The binder covers a mixed surface on its target, a type II toxin-antitoxin system HicB family antitoxin from Capnocytophaga. Strands bearing a tryptophan and a cysteine lie beside a valine-rich loop and a helix with both polar and hydrophobic side chains.

The target sequence, which may be one domain of the protein, is: MKEIEIFVEKHTDGTYWGTTQNFVGVVCSCGDTMEELQHNLEEAFADNIAIAKDLGEDYANDYDDVSFVYKMDLSSFFALIPEIKISSIAKKAGLNASLVRQYKNGIATASQEQTLKIQNAVHLLGRELLSARF

The binder, a 74-residue minibinder, starts as: LERLREALGIESEDEFEDVLESFREALDRAEAEGRDLRREAARAVNLGYLLGPGPREFAVEIAREVLEAWRASQ

All structures and outcomes here come from computation, and no affinity has been measured. The binder meets the target through its third and fourth helices and the loop between them. Every edit is to the binder, and each design is compared with the parent sequence, meaning the best one so far.

What happens when R39I and N46L are made together in the third helix? The design ranks far worse. In the parent, R39 hydrogen-bonds to target N40 and forms a salt bridge with target E43, while N46 rests against target V27 and C28 and hydrogen-bonds to the C28 backbone. Neither hydrophobic replacement can make those polar bonds. The model finds no reliable placement for the binder, and this pair alone cannot show which edit is responsible.

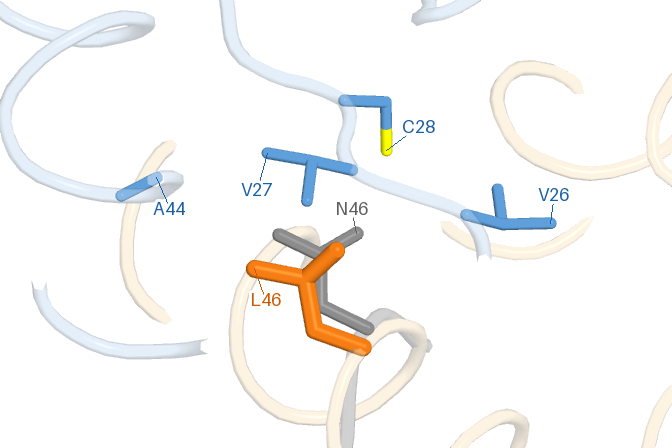
The N46L site with target V26, V27, C28 and A44, with the old side chain in gray, the new one in orange and target residues in blue. Dashes in these pictures mark polar contacts in a single prediction; the text goes by what most predictions agree on, which may be fewer bonds.

How does R38P fare, early in the same helix? It ranks about the same as the parent. R38 touches target T15 and W17, hydrogen-bonds to T15 and pairs with target D32, whereas proline keeps only the W17 contact. Those polar bonds appear dispensable, and a helix tolerates proline best near its start.

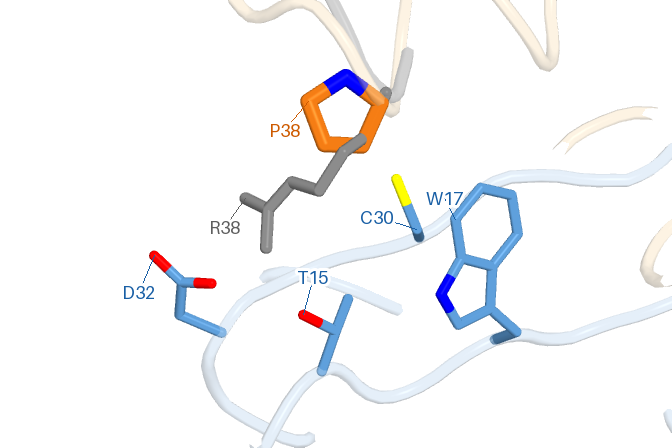
R38P beside target T15, W17, C30 and D32.

What about Y49R in the third helix, with R56Y in the following loop? Predicted binding is essentially unchanged. Both original residues lie against target V26. R49 has no lasting contact with the target, and Y56 meets target Q21 instead. The new contact may offset the losses, but the edits cannot be judged separately.

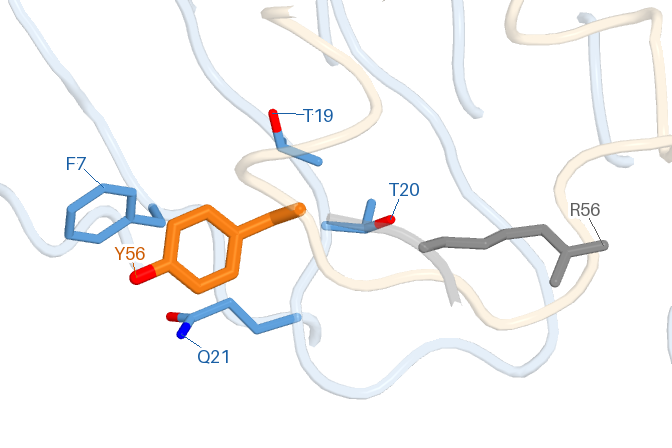
R56Y with target F7, T19, T20 and Q21, the old binder superimposed on the new pose.

What does N46Q do? This design is predicted to bind more weakly. Glutamine keeps the amide of asparagine but adds a methylene, and the binder no longer settles into a trustworthy pose. The hydrogen bond to the target C28 backbone probably depends on reach as well as chemistry, since a backbone partner has little freedom to move.

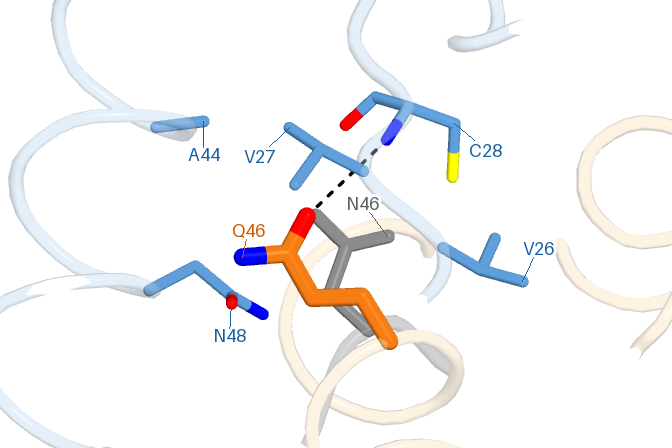
N46Q near target V26, V27, C28, A44 and N48.

How do L37I, in the third helix, and R56K compare with the parent? Together they rank better. Residue 37 makes no steady contact with the target before or after. K56 keeps the arginine's contact with target V26 and adds target G25, while binder D36 comes near the like-charged target E36. A closer fit to the target loop could help, as could a change within the binder at 37, so neither edit gets sole credit. Both enter the parent sequence.

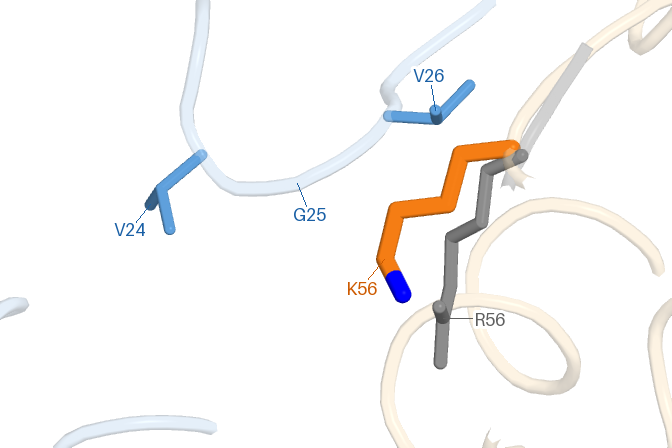
R56K beside target V24, G25 and V26.

What follows from R64Q in the fourth helix? The ranking hardly moves. Glutamine preserves the hydrogen bond to target H11 but gives up the arginine's packing against H11 and W17 and its salt bridge with target D13. Binder D36 also moves away from target E36. The salt bridge seems to contribute little, though relief of that repulsion could mask a cost. The parent keeps R64.

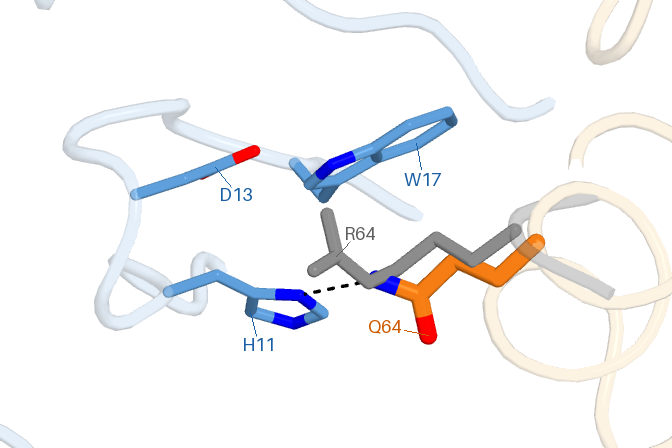
R64Q with target H11, D13 and W17.

How does the third helix respond to A42L? The modelled binding is weaker. Alanine touches only target C28, while leucine also reaches target W17, S29 and C30. Binder R38 shifts toward C30, losing its hydrogen bond to T15 and its contact with W17, and binder R39 loses its hydrogen bond to target N40. The larger side chain probably crowds a close approach between helix and strand, so touching more of the target brings no gain.

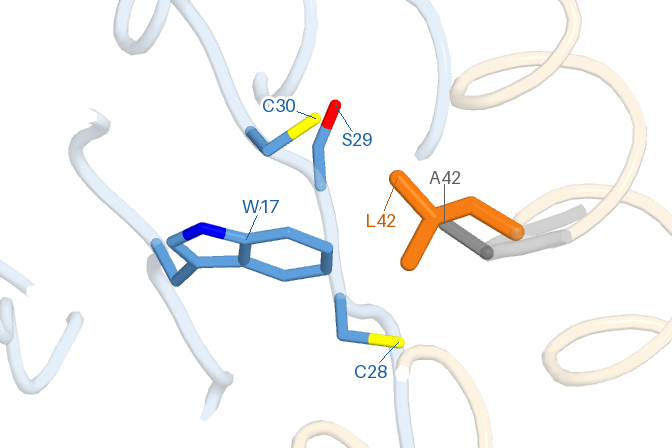
A42L against target W17, C28, S29 and C30.

What does N46L do on its own? It ranks far worse, and again the binder has no dependable pose. Leucine resembles asparagine in shape but cannot hydrogen-bond to the target C28 backbone, which suggests that this bond helps locate the binder. This edit could account for the earlier result with R39I, leaving the effect of R39I unknown.

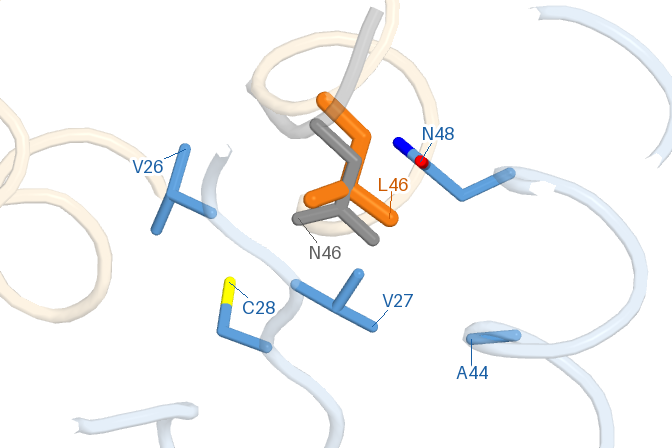
N46L among target V26, V27, C28, A44 and N48.

What comes of A59P, near the start of the fourth helix? The design is predicted to bind more tightly. Alanine touches target C28, and the proline ring keeps that contact while extending to target T19 and V26. It plausibly fills a shallow space between the strands and the loop, at a point in the helix where its rigid backbone costs little. P59 joins the parent sequence.

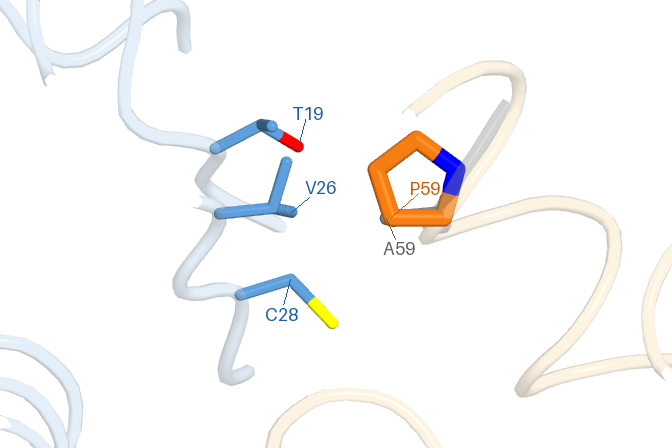
A59P with target T19, V26 and C28.

Where does Y49L leave the design? It ranks better. Leucine lies against target V26 just as tyrosine does, and the differences appear elsewhere. Binder L47 now meets target I51, binder L51 takes over from L50 against target L55, and binder V60 reaches target C28. The salt bridge from R64 to target D13 is lost. The smaller hydrophobic side chain may let the helices seat more snugly, and L49 is carried forward.

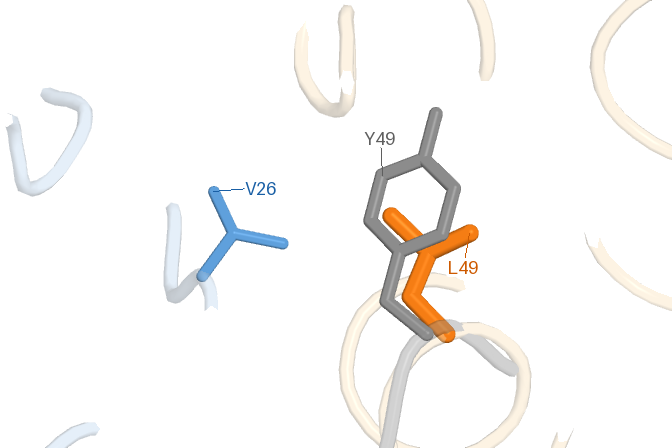
Y49L beside target V26.

What happens with L49Q and K56R together? Predicted binding weakens. Q49 still touches target V26, and R56 keeps V26 while trading the contact with target G25 for a hydrogen bond to the target V24 backbone. Binder V45 gains target C28 and L50 gains target A52, but L47 loses I51 and V60 loses C28. A polar amide may suit the valine less well than leucine does, though this design does not separate the edits.

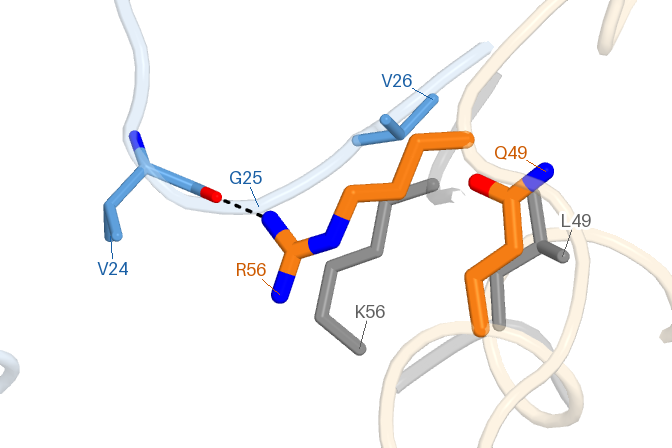
K56R and L49Q with target V24, G25 and V26.

How does N46E compare? It ranks far worse. Glutamate still touches target V27, but it hydrogen-bonds to target N48 in place of the C28 backbone, and binder V60 loses contact with C28. The new bond is evidently a poor substitute, and a partly buried charge may add a penalty. Together with the leucine and glutamine results, this points to a need for both asparagine's short reach and its neutral amide.

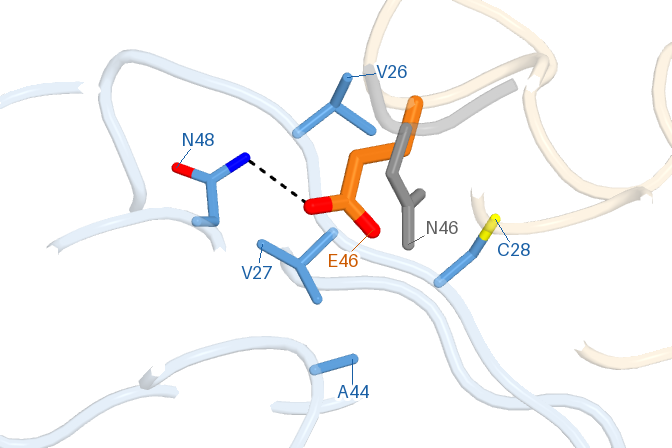
N46E among target V26, V27, C28, A44 and N48.

What is the effect of L67I, farther along the fourth helix? The ranking stays about level. Either side chain rests on target W17, so this edge of the interface seems to accept both hydrophobic shapes. The parent keeps leucine.

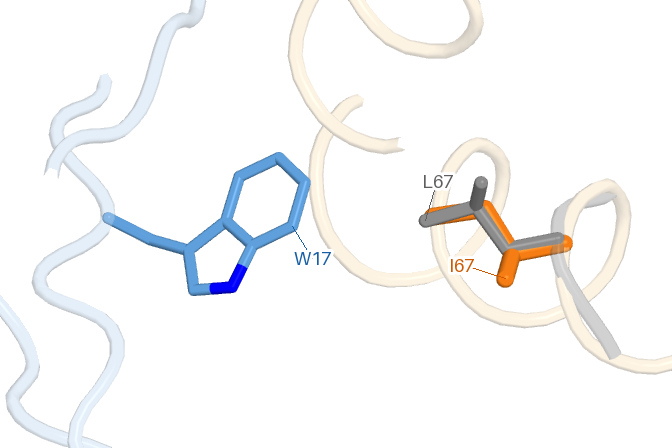
L67I next to target W17.

What does K56R do alone? Predicted binding is much the same. Arginine keeps target V26 and loses G25, while binder L50 regains target L55. With the two basic residues interchangeable here, L49Q becomes the likelier cause of the loss when it is paired with K56R. The result also cautions against crediting lysine for the earlier gain with L37I, although the parent has changed since then. K56 stays.

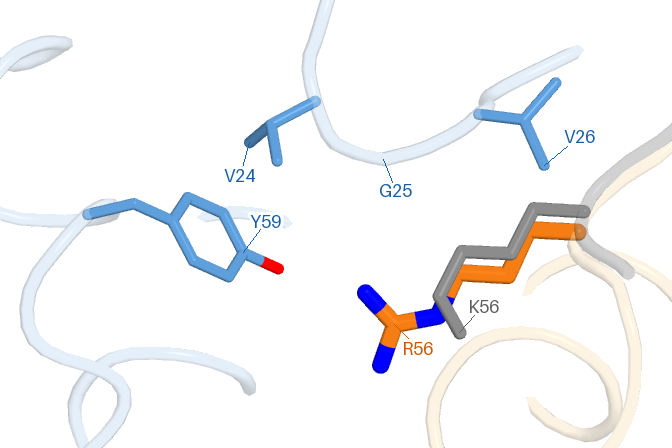
K56R with target V24, G25, V26 and Y59.

How does V60I fare in the fourth helix? It ranks neither better nor worse. Valine touches target W17 and C28, whereas isoleucine touches W17, G18 and T19. Binder P59 loses T19, and binder E61 approaches the like-charged target E9. The extra carbon seems to redistribute the packing without improving it, and valine remains.

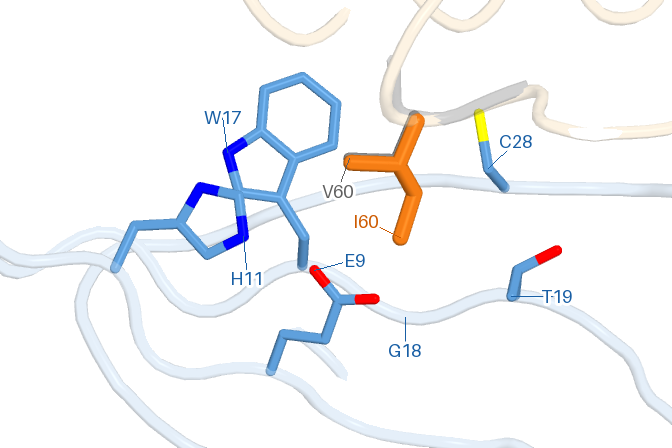
V60I over target E9, H11, W17, G18, T19 and C28.

What results from L50P, late in the third helix? The design is predicted to bind more weakly. Leucine leans on target I51, while proline makes no consistent contact. Binder L51 moves from target L55 to I51 and forms a backbone hydrogen bond with target N48, and binder R43 pairs with target D47. Meanwhile, L47 loses I51 and V60 loses C28. Unlike the prolines near helix starts, this one probably distorts the helix as well as removing hydrophobic contact.

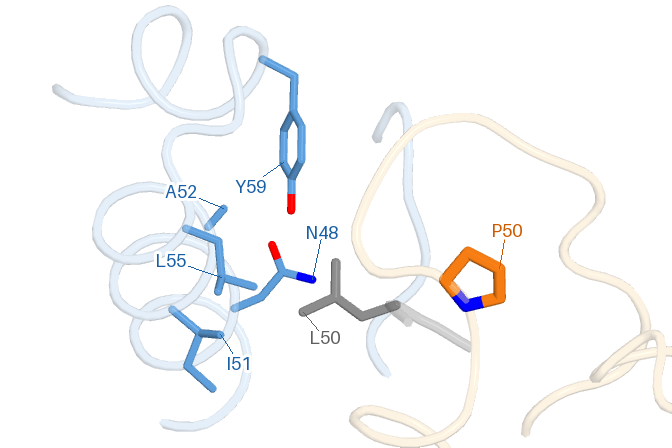
L50P facing target N48, I51, A52, L55 and Y59.

What about L49T combined with L50F? The pair ranks far worse. T49 keeps target V26, and F50 spreads from target I51 onto N48, A52 and L55. Binder V45 gains target C28 and R64 recovers its salt bridge with target D13, but L47 loses I51, L51 loses L55 and P59 loses C28. The ring may displace its neighbours, and threonine is less hydrophobic and less suited to a helix than leucine. Either or both could explain the drop.

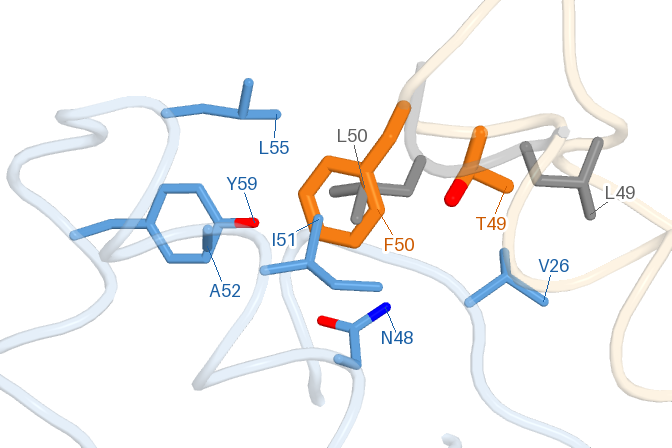
L50F and L49T with target V26, N48, I51, A52, L55 and Y59.

The best design overall carries L37I, Y49L, R56K and A59P. It ranks far better than the start, and its interface is predicted with confidence.

Its sequence is: LERLREALGIESEDEFEDVLESFREALDRAEAEGRDIRREAARAVNLGLLLGPGPKEFPVEIAREVLEAWRASQ

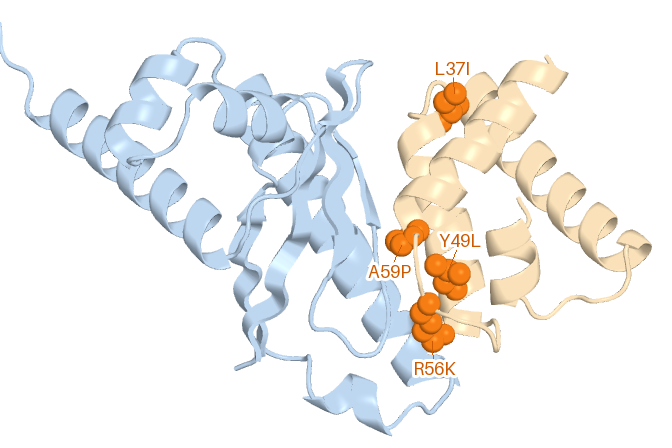
The whole final complex, with the target in pale blue, the binder in pale orange and the side chains that differ from the start as orange spheres.

Above all, the predictions favor asparagine at binder position 46, hydrogen-bonded to the target C28 backbone. Around it, they favor compact nonpolar side chains: alanine at 42 against C28, proline at 59 against target T19, V26 and C28, and leucine at 49 against V26. Binder leucines 47, 50 and 51 cover I51 and L55 on the target helix. Target W17 accepts valine or isoleucine at binder 60 and leucine or isoleucine at 67, with binder A63 between them.

The rim is more permissive. Lysine or arginine serves at binder 56, and the salt bridges from R38 and R64 can each be lost with little predicted change, while R39 is never tested alone. The predictions argue against a longer, charged or hydrophobic replacement at 46, extra bulk at 42 and proline at 50. Less certainly, because these edits come only in pairs, they also argue against glutamine or threonine at 49 and phenylalanine at 50.